Engineer: The target is a putative phage-related integrase from Bacillota, possibly just one domain of it: MQIKNSTKLLLKYDVYARLLKDYLSLDEFNNLSPLTISSRRLTIVSFMNYLGDNGVASIYNCNQKNVTNYLISICNLASSTISGRTFILRHFFNYLYNASYIMYSGNEFYHFIHLMKLDG
The starting binder is a nanobody of 124 residues: EVQLVESGGGLVRAGGSLRLSCAASLRLDDPNAILAGWFRQDPGKEREFVAAIDLSDGVTSYPDSVKGRFTISKDNARNAVYLQMNNLKPEDTAVYYCAVIYRNPVTGTPTRYWGQGTQVTVSS

This is the structural model for those sequences.
């Protein structure tokens, strides 16, 4: 068996490794297709790498502005891709809230989505 | 177990001010005391985030609905967290809850602890 290529995005910052593993190990993921799991992993790793690249070294300090700035940083991607990543991040933030990492829920993230609507 | 007790609620006219206090049974300068915050809740609704403070560096965050009117602060000597509420509006009427996120020093697992709440009523 040969691995022709790897399209998996690598996590750059070890501080996020356990959190990523815990999130992807949620029981609800047991019923998801491999493609869906891969898409969620890609989004979360992309976001975690963005946080580390921008000096956010602790998930406890992750906030709504980080999400806004991340989505701005990928604004050249297709609108369906941006919508998909926004949905996944809302789910991730609800997990963070329920697991007591952060003080605000994915409902606060809905306000962020509204703010991302273009002024023109 | 962390215990939190809110006080300072009451009845106030629109445009008025109140200061809420949250007495904590833990030391707020404990390295495992990560975040403190305030939430509010109308009957039949979910709790709404109001304010948070990082207990290590003092960085604060607020939703747009209260930004500029509400200020969270802490006092390590008194093991207390405060919410200063200015220019109060009838929409601010709710039960206000204090919360703290504390990380278990052995397992690293965070837990959010809640107070019992204090009523704030803003009359028009």
């Amino acid at each position: 068996m040969q691995i022709k290529n790897s399209t998996k995005l690598l996590l750059k910052y070890d501080v996020y490794a356990r959190l990523l593993k815990d999130y992807l190990s949620l029981d609800e993921f047991n019923n998801l297709s491999p493609l869906t799991i891969s898409s969620r992993r890609l989004t979360i790793v992309s976001f975690m790498n963005y946080l580390g690249d921008n000096g956010v070294a602790s998930i406890y300090n992750c906030n709504q502005k980080n999400v806004t700035n991340y989505l701005i940083s990928i604004c050249n991607l297709a609108s369906s891709t941006i919508s998909g990543r926004t949905f996944i991040l809302r789910h991730f933030f609800n997990y963070l809230y329920n697991a007591s990492y952060i003080m605000y829920s994915g409902n606060e993230f809905y306000h962020f989505i509204h703010l991302m609507k273009l002024d023109g | 177990e962390v215990q939190l007790v809110e006080s300072g609620g009451g009845l106030v006219r629109a445009g008025g001010s109140l200061r809420l206090s949250c007495a904590a049974s833990l030391r707020l300068d404990d390295p495992n005391a990560i975040l403190a915050g305030w939430f509010r809740q109308d009957p039949g609704k979910e709790r709404e985030f109001v304010a948070a403070i990082d207990l290590s560096d003092g960085v604060t965050s607020y939703p747009d609905s209260v930004k500029g009117r509400f200020t969270i602060s802490k006092d390590n000597a008194r093991n207390a967290v405060y919410l200063q509420m200015n220019n109060l509006k009838p929409e601010d009427t709710a039960v206000y809850y204090c919360a703290v996120i504390y990380r278990n020093p052995v397992t690293g697992t965070p837990t959010r602890y809640w107070g019992q709440g204090t009523q704030v009523t803003v009359s028009s």
Where does it sit, and what holds it there?

Analyst: It sits on a patch of helix and loop. Target Tyr60, Asn61, Tyr97 and Glu108 lie on helices, and target Ser100 to Tyr104 form a loop. Binder Ile34 and Leu35 in CDR1, Ala52 and Asp54 in CDR2, and Ala99, Ile101, Pro110 and Arg112 in CDR3 all meet it, helped by framework Phe39 and Phe49. Both chains are numbered sequentially. Structures and binding effects alike are calculated, not measured, and only experiments could confirm them.

Engineer: Take G37R+T107V first. What happens?

Analyst: Predicted binding is far weaker, so the starting design remains the baseline. Binder Gly37, in CDR1, only grazes target Met103, and binder Thr107, in CDR3, only grazes target Arg18. With both mutations, the model finds no placement it can trust, so there are no new contacts to read. A long, charged arginine may suit the nonpolar Met103 poorly, but the two mutations can't be separated.

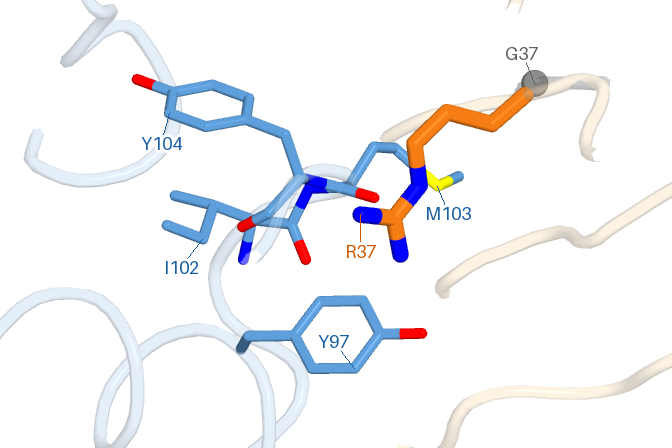
G37R beside target Tyr97, Ile102, Met103 and Tyr104, with the old side chain gray, the new one orange and the target's residues blue. Each close-up shows one of several predicted models, with close polar atoms joined by dashes; the text follows the consensus of the predictions, so the two can differ.

Engineer: And G37Y+P110W?

Analyst: This variant is a far poorer predicted binder, and the baseline stands. Binder Pro110, in CDR3, rests against target Tyr60, Ser100 and Tyr101. Once tryptophan replaces it and tyrosine replaces Gly37, no reliable pose emerges. Tryptophan is much larger than proline, so crowding is a plausible reason, though G37Y could equally be responsible.

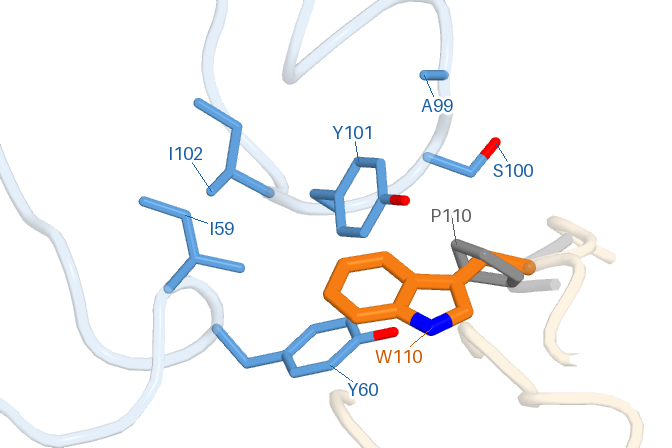
P110W laid onto the earlier pose, near target Tyr60, Ser100 and Tyr101.

Engineer: What does L35T+T109Y do?

Analyst: It is predicted to improve binding by a large margin, and it becomes the new baseline. Binder Thr109, in CDR3, has no steady contact with the target; Tyr109 lies against target Arg18 and Asp22 and hydrogen-bonds to Asp22. Next to it, the backbone of binder Gly108 gains a hydrogen bond to Arg18. In CDR1, Thr35 still touches target Met103, as Leu35 does. Tyrosine's ring and hydroxyl probably suit this charged pair, but the variant doesn't prove which mutation helps.

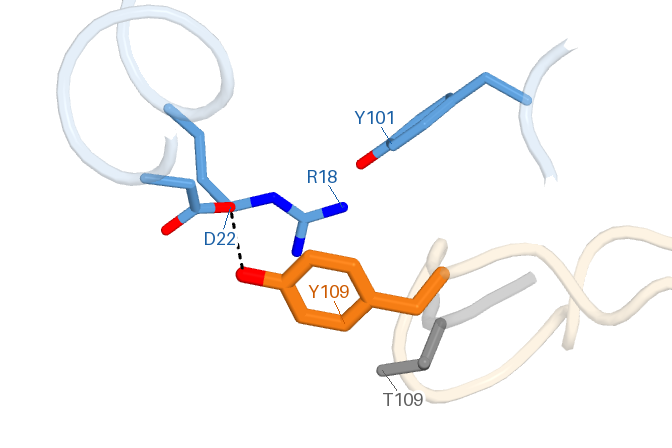
T109Y near target Arg18, Asp22 and Tyr101.

Engineer: Now G37L+Y109F, which takes the hydroxyl off that tyrosine.

Analyst: The predicted effect is strongly negative, so Gly37 and Tyr109 stay. The model no longer settles on a dependable pose. Phenylalanine keeps the ring but can't make the hydrogen bond to target Asp22, which may matter here. G37L changes at the same time, so that remains a suspicion.

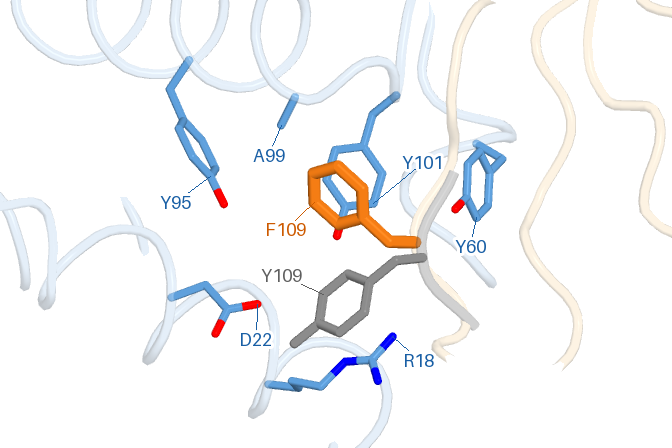
Y109F laid onto the earlier pose, near target Arg18 and Asp22.

Engineer: How about I34K+I101V?

Analyst: The modelled interaction gets stronger, and this variant is the new baseline. In CDR1, Lys34 keeps the contact with target Tyr60 that Ile34 makes; its chain is probably long enough to cover the ring despite the charge. In CDR3, Ile101 touches target Ser100, Ile102 and Met103, whereas Val101 touches Tyr60 and Met103. Elsewhere, binder Ser56 gains a hydrogen bond to target Asn61, and binder Arg112 gains contact with Ser100. The credit belongs to the pair.

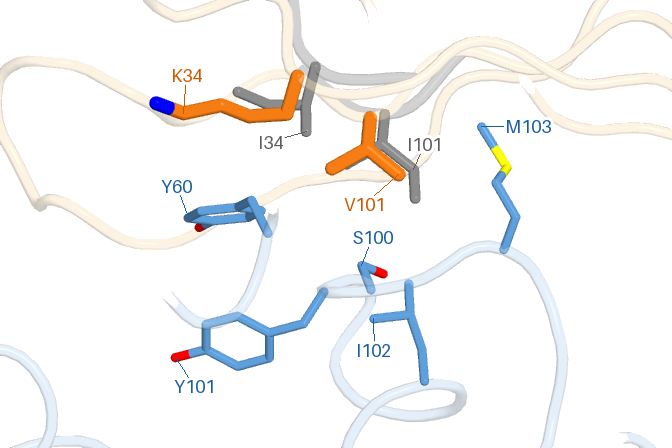
I34K and I101V near target Tyr60, Ser100, Ile102 and Met103.

Engineer: Next is T111G+R112L, at the end of CDR3.

Analyst: Predicted binding is far weaker, and the baseline is unchanged. The side chain of binder Arg112 hydrogen-bonds to the backbone of target Tyr97 and Ile102 and also lies against Tyr97, Ser100 and Met103. Binder Thr111 merely brushes Ser100. The variant has no trustworthy pose. Leucine can't form Arg112's hydrogen bonds, a likely part of the problem, though T111G may contribute.

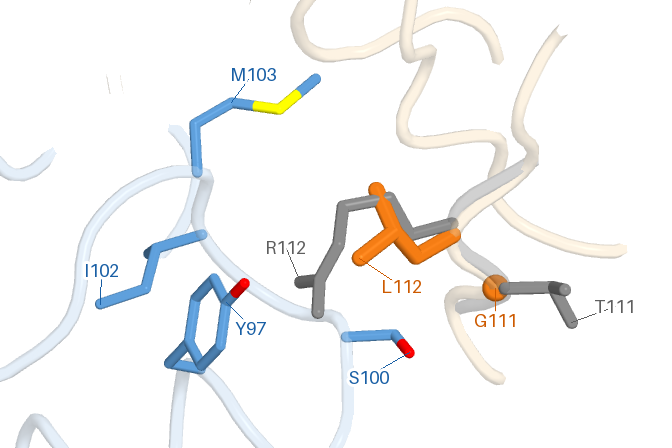
T111G and R112L laid onto the earlier pose, near target Tyr97, Ser100, Ile102 and Met103.

Engineer: Does G37S+T107S, with two small side chains, fare any differently from the baseline?

Analyst: It is a much poorer predicted binder, so neither mutation is kept. In the baseline, the backbone of binder Thr107 hydrogen-bonds to target Arg18, while Gly37 still only skims target Met103. The variant gives no convincing pose. These contacts don't explain so large a drop, since serine is small and a backbone bond doesn't require threonine's side chain.

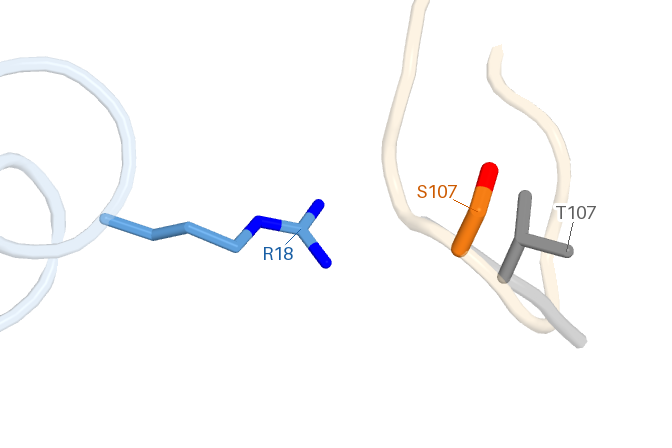
T107S laid onto the earlier pose, near target Arg18.

Engineer: What about A99G+Y109V?

Analyst: It is predicted to impair binding severely, and the baseline holds. Val109 has no steady contact with the target, so Tyr109's contact with target Arg18 and its hydrogen bond to Asp22 both go. Gly99 only skims target Met103, which Ala99 rests against. Binder Arg47 gains a hydrogen bond to target Tyr97 and Trp114 reaches Met103, but Gly108's backbone bond to Arg18 is lost. Valine lacks tyrosine's ring and hydroxyl, which probably accounts for some of the loss.

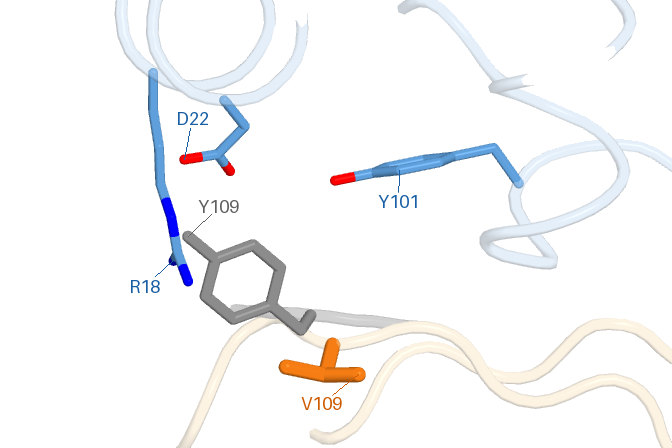
Y109V near target Arg18, Asp22 and Tyr101.

Engineer: And G108A+R112K, which keeps a positive charge at 112?

Analyst: The modelled interaction gets far weaker, so Gly108 and Arg112 remain. Before the change, Gly108's backbone bonds to target Arg18, and Arg112 holds the backbone of target Tyr97 and Ile102. Afterwards, no pose is reliable. Lysine has the charge but fewer hydrogen-bonding groups than arginine, so charge alone may not be enough. G108A clouds that reading.

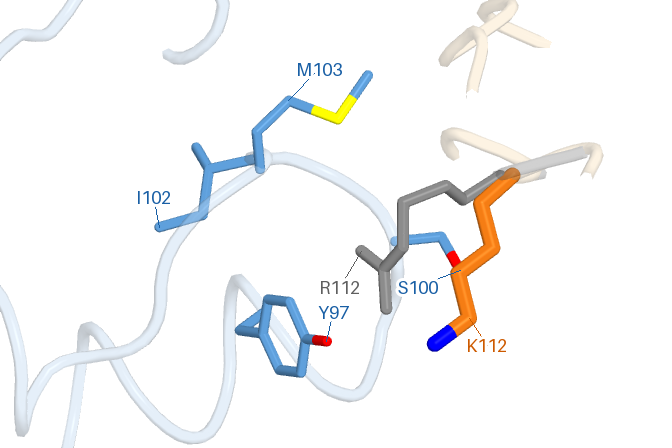
R112K laid onto the earlier pose, near target Tyr97, Ser100, Ile102 and Met103.

Engineer: Then G37K+R112G?

Analyst: Predicted binding is weaker, though not drastically, and the baseline stays. Lys37 hydrogen-bonds to target Tyr60 and to the backbone of target Ala99 and Ser100. Gly112, however, keeps only a backbone-to-backbone bond with target Asn98. Glycine has no side chain to replace arginine's contacts, and the new lysine bonds apparently don't make up for them. The whole pose differs, so the comparison is loose.

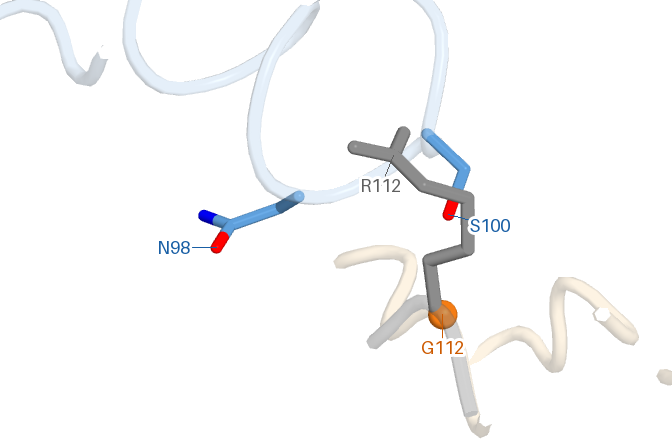
R112G near target Asn98 and Ser100, with the old binder laid onto the new pose.

Engineer: What does S56Q+A99D give?

Analyst: A far poorer predicted binder, so the baseline carries on. Binder Ser56, in CDR2, hydrogen-bonds to target Asn61, and binder Ala99 rests against target Met103. Neither contact can be traced in the variant, which has no dependable pose. A charged aspartate is a poor match for nonpolar Met103, but S56Q may share the blame.

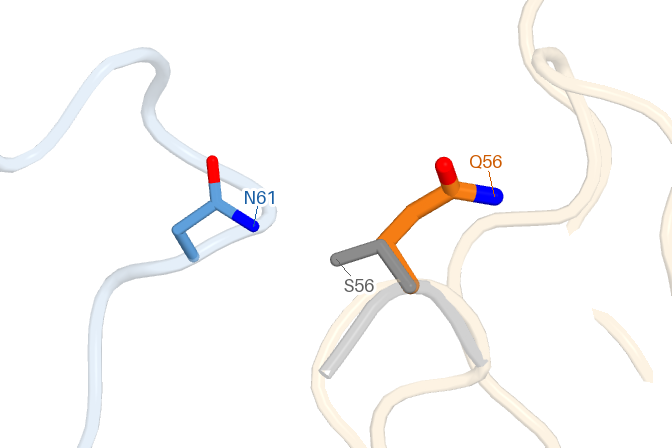
S56Q laid onto the earlier pose, near target Asn61.

Engineer: T35L+A99L puts nonpolar side chains at both positions. Does that work?

Analyst: The predicted effect is strongly negative, and Thr35 and Ala99 stay. Both residues touch target Met103 in the baseline, and the variant has no credible pose. Leucine is as nonpolar as alanine, so its extra bulk at 99 is one possible cause. The pair alone can't settle it.

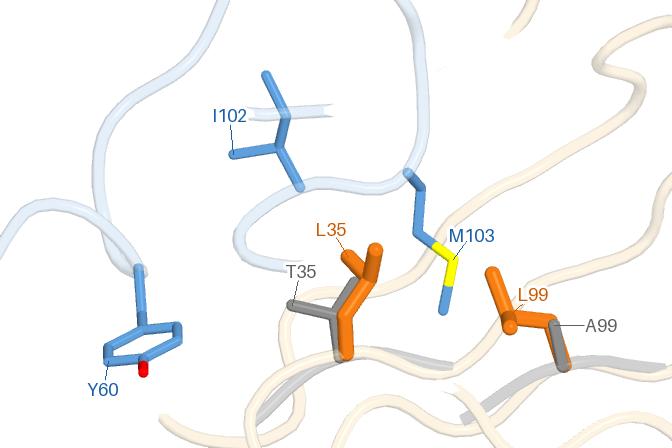
T35L and A99L laid onto the earlier pose, near target Tyr60, Ile102 and Met103.

Engineer: Now D54E+G108M.

Analyst: Predicted binding is about the same, so the baseline is kept. Glu54 touches target Asn61 but loses Asp54's hydrogen bond to it, and Ser56's bond to Asn61 goes too. Met108 retains the backbone bond to target Arg18, as expected of a bond that doesn't use the side chain. Why the losses cost so little is not clear from the contacts.

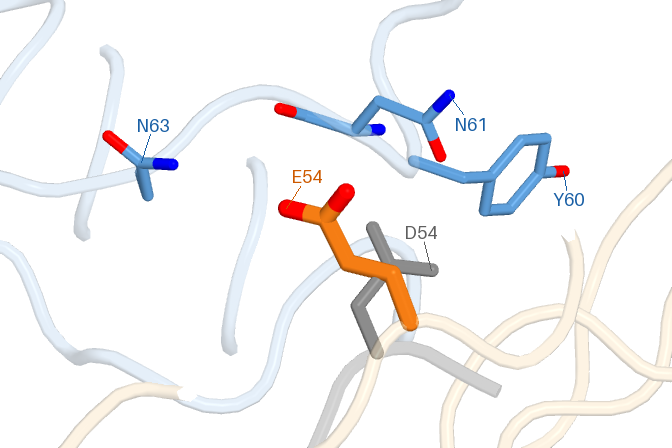
D54E near target Tyr60, Asn61 and Asn63.

Engineer: And D54P+S61D, also in CDR2?

Analyst: Binding is predicted to be much weaker, leaving the baseline in place. Asp54 hydrogen-bonds to target Asn61, and binder Ser61 to target Tyr104. The variant yields no pose worth trusting. Proline's side chain can't hydrogen-bond, which may hurt at 54, but S61D could matter as much.

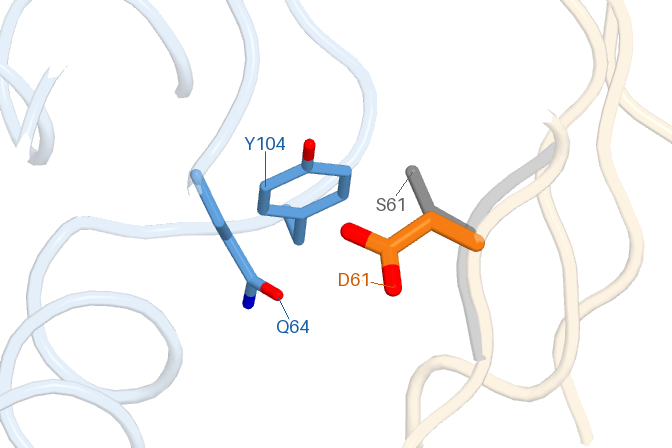
S61D laid onto the earlier pose, near target Gln64 and Tyr104.

Engineer: What if leucine returns at 35 alongside a CDR2 change, as T35L+D57N?

Analyst: This is a better predicted binder and the new baseline. Leu35 reaches target Ile102 as well as Met103, while Thr35 touches only Met103. Asn57 just skims target Asn61, where Asp57 has no steady contact. A larger nonpolar side chain plausibly suits those two residues, though D57N may contribute. T35L does well here, which shifts suspicion for the earlier failure toward A99L.

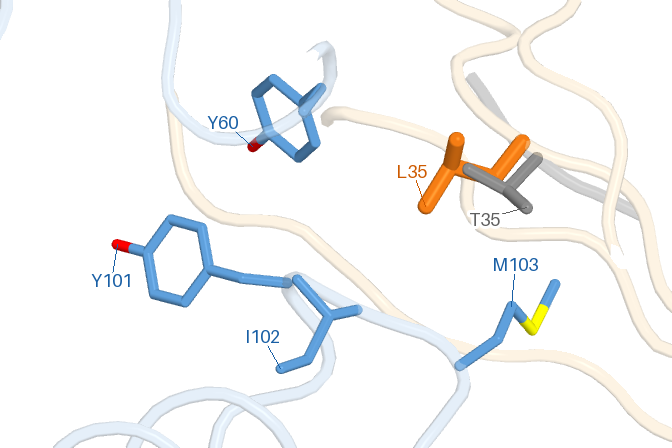
T35L near target Tyr60, Ile102 and Met103.

Engineer: Next, K34Y+S61N.

Analyst: The modelled interaction becomes far weaker, so Lys34 and Ser61 stay. Tyr34 still rests against target Tyr60, and Asn61 gains a firmer contact with target Asn63. Yet Leu35 trades target Ile102 for Tyr60, and Ser56 loses its hydrogen bond to target Asn61. Those losses may contribute, but they don't fully explain the size of the drop.

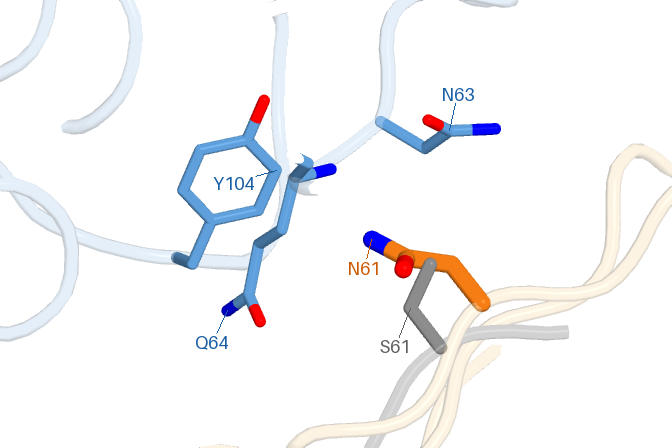
S61N near target Asn63, Gln64 and Tyr104.

Engineer: And A33V+N104D?

Analyst: There is no real change in predicted binding, and the baseline stays. Neither position has steady contact with the target before or after, which probably explains the small effect.

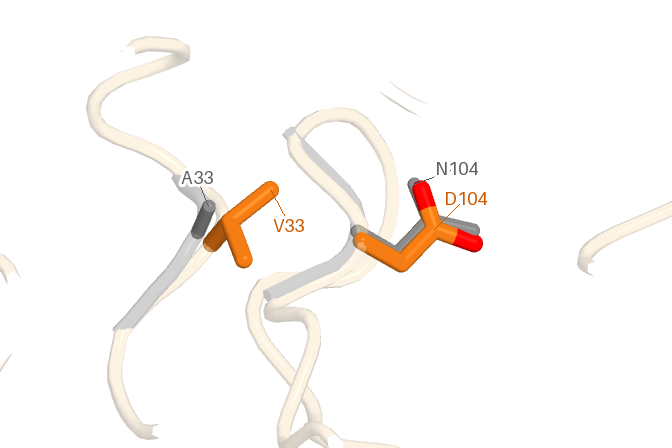
A33V and N104D, with no target residue close enough to be drawn.

Engineer: Which design ends up best overall?

Analyst: The T35L+D57N variant, predicted to bind far more strongly than the start. It differs from the start by I34K, D57N, I101V and T109Y, with leucine back at 35. Its sequence: EVQLVESGGGLVRAGGSLRLSCAASLRLDDPNAKLAGWFRQDPGKEREFVAAIDLSNGVTSYPDSVKGRFTISKDNARNAVYLQMNNLKPEDTAVYYCAVVYRNPVTGYPTRYWGQGTQVTVSS

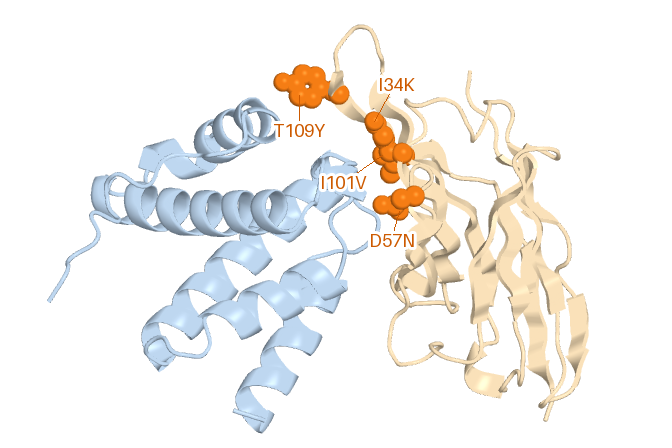
The whole final complex, target pale blue and binder pale orange, with the side chains that differ from the start as orange spheres.

Engineer: So what does this target want from a binder?

Analyst: The predictions favor tyrosine at 109, facing target Arg18 and Asp22; phenylalanine and valine both sit in much weaker variants. They favor arginine at 112, whose side chain holds the backbone of the target's loop; leucine, lysine and glycine all accompany losses. Around target Met103, they favor leucine at 35 and small, nonpolar alanine at 99, where glycine, aspartate and leucine all coincide with large drops. Lysine at 34 and valine at 101 suit target Tyr60, and proline at 110 looks worth keeping.

In CDR2, a polar side chain at 54 seems useful near target Asn61: glutamate is tolerated, but proline appears in a failing pair. Ser56 and Ser61 are also best left alone. Above all, avoid replacing Gly37, since all five substitutions tried there accompany weaker predictions. Nearly every lesson keeps some doubt, because the mutations always come in pairs.